Student: An aspartate sits among exposed leucines on a helix of our target, a DsbA family protein from an unclassified Streptomyces. How does our 63-residue minibinder meet it?

Target: MDLPPPPAGRRAVLDVWCELQCPDCRTAFADLQALRERYGDALDIQLRHFPLEKHKHALAAAQAYEEAYAQGRGWEYAEAVLAQAEELAVAGEPLLIDIARELGLDAEEFDTALIDGRHLLVVDSDQAEGKAIGVTGTPTYVIAGQRLDGGRSQDGLRARIESLTDELLA

Starting binder: MPKLTEREAREFARVLLERLIERLESAVRTAPDPEEALDWAATFIEIYARALRYLLAVYRRSQ

The predicted pose of the binder on its target:
Amino acid sequence: MDLPPPPAGRRAVLDVWCELQCPDCRTAFADLQALRERYGDALDIQLRHFPLEKHKHALAAAQAYEEAYAQGRGWEYAEAVLAQAEELAVAGEPLLIDIARELGLDAEEFDTALIDGRHLLVVDSDQAEGKAIGVTGTPTYVIAGQRLDGGRSQDGLRARIESLTDELLA
Amino acid sequence: MPKLTEREAREFARVLLERLIERLESAVRTAPDPEEALDWAATFIEIYARALRYLLAVYRRSQ
């Protein structure tokens, strides 16, 4: 029996429950970008949805992200929406469509996806899973089976995520 | 389009309906005034009705 060669590298998964009107999630995305740059393909950062009840457009923004992700520009879309979270609170869905257009996404398909509910199940399933593991606010991180609560100063949190990542990749 | 079994379709419908109920209750509780509460509630009902029709269409294609 021939054993397969060992994999070229190890991978770790970081789940991040986020909401796209949340100011703390905007702050967190700078750290997530730094983690992406440091670990490359070795760290898989997965955005999980947790639309906060107090944010009128959070559910629409989560669905918009899923369409942008389906079109290959999820990360760029999330960054753009978070950068305009205050404007989103006022403008709603028209801003979500404008951002998609500025990023070169298929705006007609994007508009349809916000209306026809195709992404709602993913968003609601993410939120249900978050609630089941004790997520009560955003951002919340899960890596190596540990839940790390964000939403205040990010001091030390990135270092903790890096330490856990390094342990998984060892 | 992913294919759905009957069990999956029922489970996904339960997830959507449970979340809808929670969003309706939250809209009444947290909206700034009664006009906004009604607007939010109506909007959620419309979105979820469409999502359930989408789920139904996927299920029908899976049969």

Tutor: The structures are predictions, and every change in binding is computed from them, not measured. That aspartate is the target's D124, which forms a salt bridge with binder R23 and a hydrogen bond with binder Y48. Two binder helices cover the target's L59, L120 and L121 and reach a loop carrying its E53 and K56.

Student: Suppose the binder had L16->A and T30->V. Would it bind more poorly?

Tutor: Yes, it is predicted to. On the first helix, L16 rests against the target's L120, L121 and D124, whereas alanine only grazes the latter two. Binder V15 also loses D124. Position 30 hardly reaches target E53 either way, so the shortened leucine is the likelier cause.

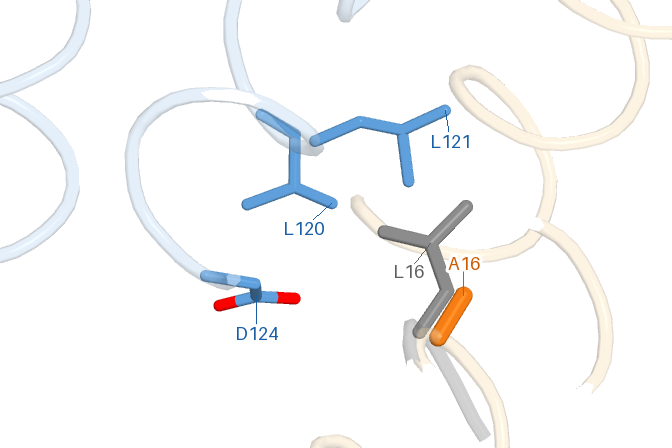
L16->A beside target L120, L121 and D124, with the old side chain gray, the new one orange and target residues blue. Throughout, dashed lines are the polar contacts of just the one model drawn; only those that persist from model to model count as bonds in the text.

Student: Do R19->Y, S26->H and W40->E together favour or disfavour binding?

Tutor: They strongly disfavour it in the model, which finds no reliable placement for this variant. Originally, binder R19 hydrogen-bonds to target Q127, S26 to target E53, and W40 lies against target K56. Any of the substitutions could be responsible.

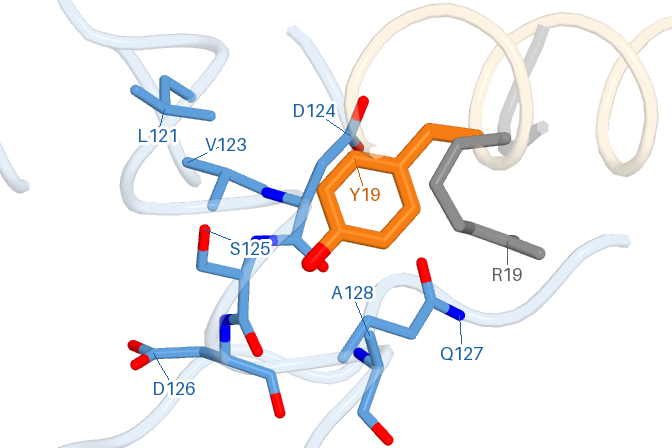
R19->Y near target D124 and Q127, with the variant overlaid on the earlier pose.

Student: Does the variant with V15->F and R19->L bind more tightly than the starting design?

Tutor: Yes, more tightly by prediction, and it becomes the best design so far. F15 keeps valine's contacts with the target's L121 and D124 and extends to S125 and A128. L19 still touches D124, giving up the hydrogen bond to target Q127 but removing a positive charge near target K131. Binder E36 loses its salt bridge to target K56. The ring's wider coverage plausibly helps, though neither substitution appears alone.

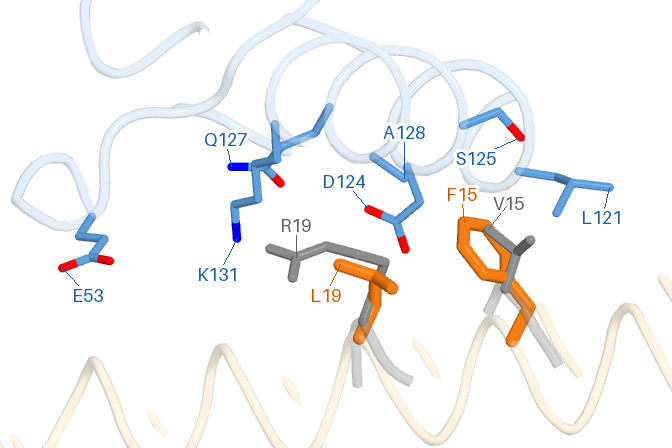
V15->F and R19->L with target L121, D124, S125, Q127, A128 and K131.

Student: How would you characterise the impact of adding R29->Y and R50->Y on the bound state?

Tutor: The modelled bound state is greatly destabilised. In the best design so far, R29 pairs with target E53, and R50, on the second helix, leans on target I115. The variant sits differently, with Y29 making no lasting contact and Y50 meeting target L59. The lost charge pair may have helped orient the binder.

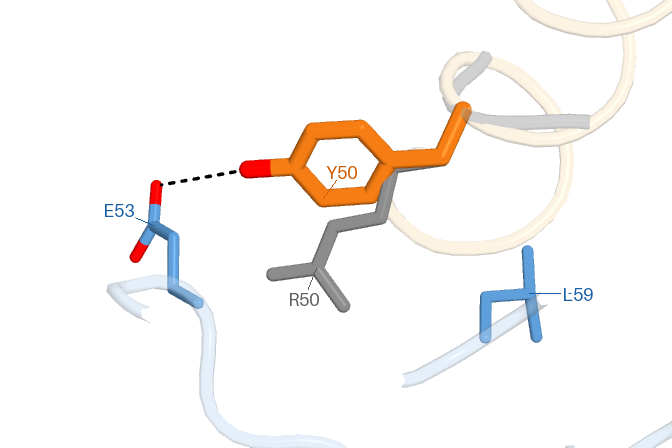
R50->Y near target E53 and L59, with the old binder overlaid on the new pose.

Student: Is binding worse or better with R23->A and T30->S?

Tutor: Far worse in the prediction, with no dependable docking. Binder R23 lies against the target's L59, bridges to D124 and hydrogen-bonds to Q127, and alanine has neither the reach nor the charge for that. This seems the larger loss, but binder T30, which hydrogen-bonds to the backbone of target E53, changes too.

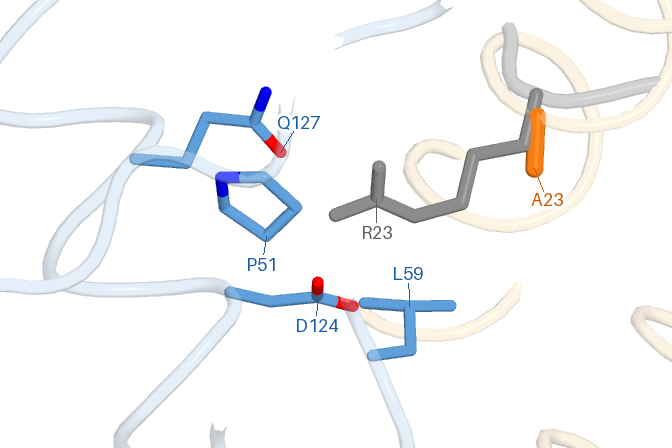
R23->A among target P51, L59, D124 and Q127, with the variant overlaid on the earlier pose.

Student: Briefly, what do F12->D, L16->F and L19->R do to binding?

Tutor: They improve predicted binding, and all are carried forward. The target partners stay the same: L121 for position 12, L120 and L121 for 16, and D124 for the restored R19. Phenylalanine may fill the space over the leucines better, and arginine may suit the nearby negative charge, but the contacts alone don't explain the gain.

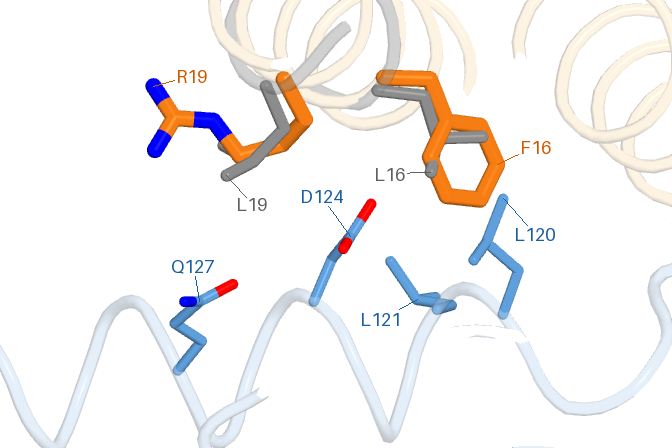
L16->F and L19->R with target L120, L121, D124 and Q127.

Student: Suppose R29->I and F44->Q were present. Would that make a poorer binder?

Tutor: Yes, it is expected to be poorer than the best design so far. Isoleucine cannot keep R29's salt bridge to target E53. F44 covers target L59, while the polar glutamine merely brushes it and the target's K56. Either loss could matter.

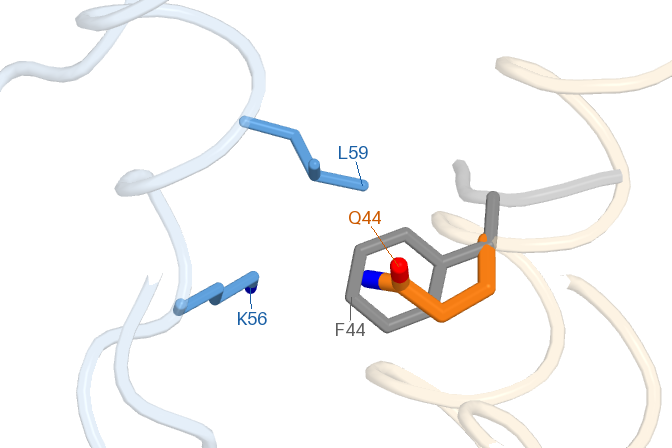
F44->Q beside target K56 and L59.

Student: Comment on whether R19->E with W40->F favours binding.

Tutor: The pair is computed to disfavour it. E19 still touches target D124, but sets one negative charge against another, a likely penalty. F40 keeps tryptophan's contact with the target's K56 and adds K54. Elsewhere, binder T43 gains target K56 and binder R50 pairs with target E93, while binder R29 loses its bridge to target E53. New contacts need not add up to a better interface.

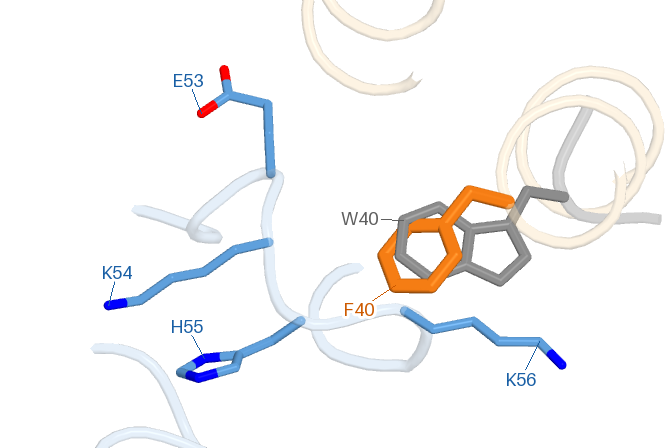
W40->F beside target E53, K54, H55 and K56.

Student: Does the variant with E22->R and R29->T bind more tightly than the best design so far?

Tutor: No, much less tightly according to the model, which cannot place it with confidence. Both substitutions remove charge pairs, binder E22 with target K131 and binder R29 with target E53. An arginine at 22 would probably also repel that lysine.

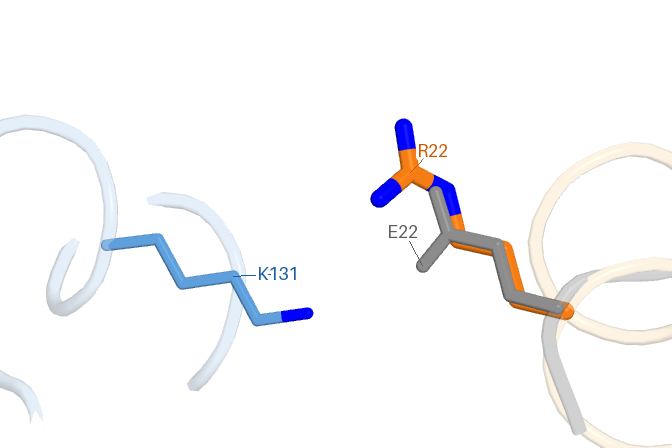
E22->R near target K131, with the variant overlaid on the earlier pose.

Student: What is the impact of R23->H and Y48->F on the bound state?

Tutor: It is predicted to be severely destabilised, and no trustworthy arrangement emerges. Histidine is shorter than arginine and mostly neutral, so it is unlikely to keep R23's bonds to target D124 and Q127. Phenylalanine could still cover target L120, but lacks the hydroxyl that Y48 offers D124. Stripping that aspartate of its polar partners is a plausible cause.

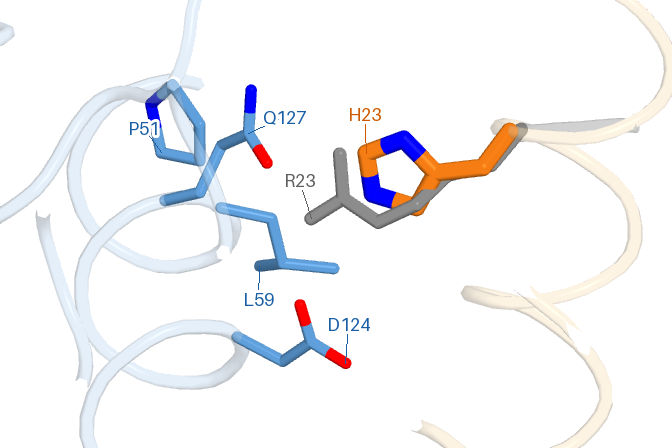
R23->H among target P51, L59, D124 and Q127, with the variant overlaid on the earlier pose.

Student: Is binding worse or better with F44->V, R50->A and Y54->F?

Tutor: Much worse, as computed, and the binder's position becomes uncertain. All three trim side chains on the second helix, where F44 meets target L59, R50 meets target I115, and Y54 meets target D116 and R118. Thinner packing may be the reason, but their shares cannot be separated.

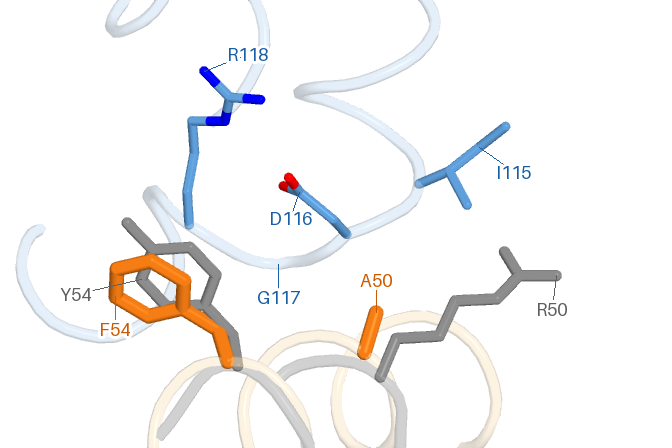
Y54->F and R50->A near target I115, D116, G117 and R118, with the variant overlaid on the earlier pose.

Student: In brief, how do F15->E and Y48->F affect binding?

Tutor: They badly impair predicted binding, leaving no convincing complex. Binder F15 spreads over the target's L121, D124, S125 and A128. Glutamate would put a negative charge there just as D124 loses its hydrogen bond from binder Y48. Y48->F again has company, so its own cost is unknown.

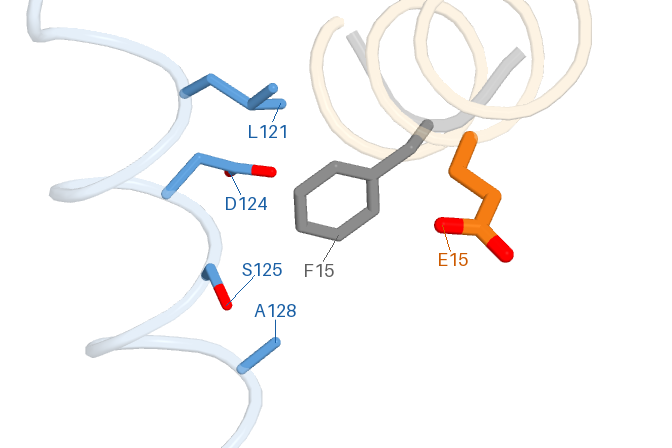
F15->E with target L121, D124, S125 and A128.

Student: Suppose T43->M and I47->M were present. Would binding be poorer?

Tutor: No, it is predicted to be better, and this becomes the best design so far. T43 has no persistent partner, whereas M43 reaches target K56. M47 keeps isoleucine's contact with the target's L120 and adds L59. Binder T30 also gains target K54, and binder A51 gains target G117. The long, flexible methionines probably fill space that the shorter, branched residues leave open.

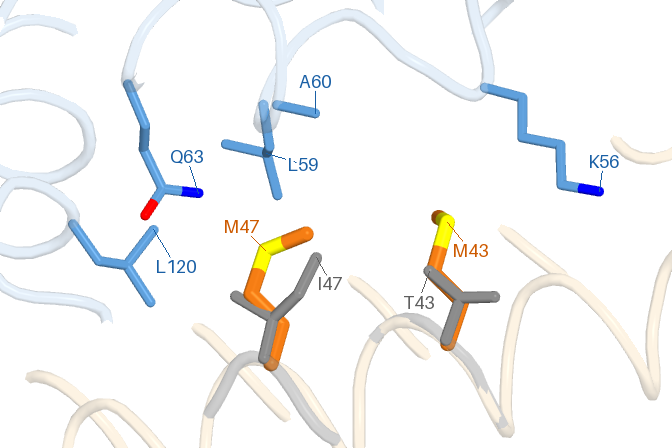
T43->M and I47->M with target K56, L59, A60, Q63 and L120.

Student: Would adding S26->V and A51->R favour or disfavour binding?

Tutor: It heavily disfavours modelled binding. Position 26 touches target E53 either way. A51 sits against the target's G117 and L120, and arginine keeps L120 while hydrogen-bonding to the backbone of G117 and R118. However, binder F15 loses target S125 and A128, suggesting that bulk at 51 disturbs the fit further along.

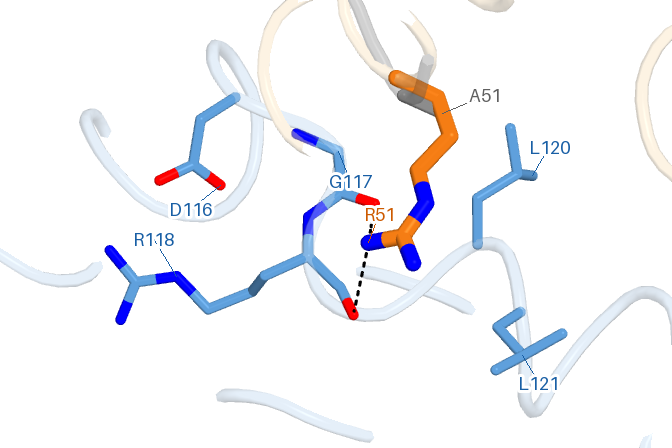
A51->R beside target G117, R118 and L120.

Student: Does the variant with F15->Y, F44->R and Y54->R bind more tightly than the best design so far?

Tutor: No, far less tightly by prediction, with no settled binding position. Tyrosine adds a hydroxyl where F15 lies along the target helix. R44 would bring charge to the target's nonpolar L59, and R54 would replace a ring resting on target D116 and R118, perhaps repelling the latter. Each is a possible cause.

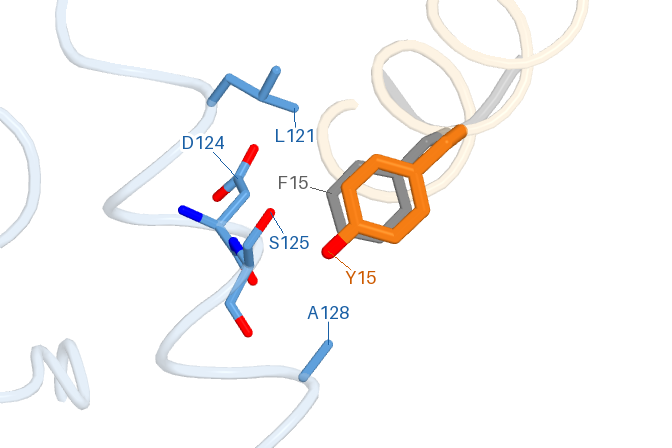
F15->Y near target L121, D124, S125 and A128, with the variant overlaid on the earlier pose.

Student: How would you characterise the bound state with E22->F, F44->Q and A51->G?

Tutor: It is destabilised in the model. F22 trades the salt bridge with target K131 for contact with target E53. Q44 scarcely reaches target L59, G51 only skims target G117 and L120, and binder Y54 loses target D116. Binder R19 gains bonds to target D124 and Q127, and binder S26 to E53, but apparently these don't compensate.

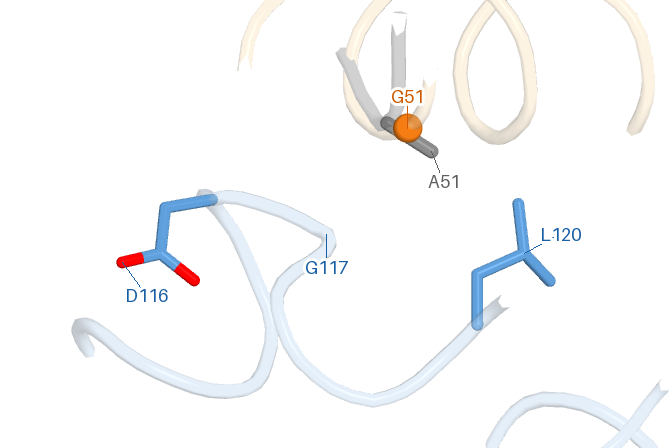
A51->G beside target D116, G117 and L120.

Student: Which design is best overall?

Tutor: The one carrying F12->D, V15->F, L16->F, T43->M and I47->M, with position 19 back to arginine. It is predicted to bind far better than the start, with a confidently modelled interface.

Its sequence: MPKLTEREAREDARFFLERLIERLESAVRTAPDPEEALDWAAMFIEMYARALRYLLAVYRRSQ

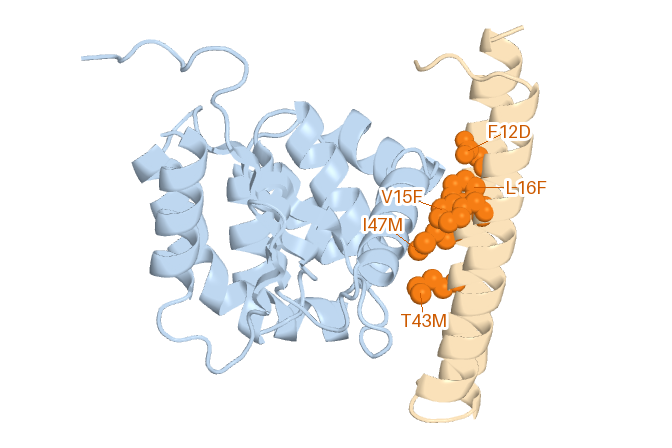
The final complex, with the target pale blue, the binder pale orange and side chains that differ from the start as orange spheres.

Student: So what does this target want from a binder?

Tutor: The predictions favour polar partners for target D124, supplied by binder R23 and Y48, surrounded by generous hydrophobic packing. That means aromatic F15 and F16 over the target helix bearing L120 and L121, F44 and M47 against target L59, and M43 alongside target K56. Alanine suits binder position 51, next to target G117, where variants with arginine or glycine fare worse. At the edges, the predictions favour complementary charges: binder E22 for target K131, R29 for target E53, and E36 and D39 for target K56.

They argue against acidic residues at binder positions 15 and 19, smaller or polar side chains at 16 and 44, and giving up the edge salt bridges. Since every variant combines substitutions, each preference for a single position remains an inference.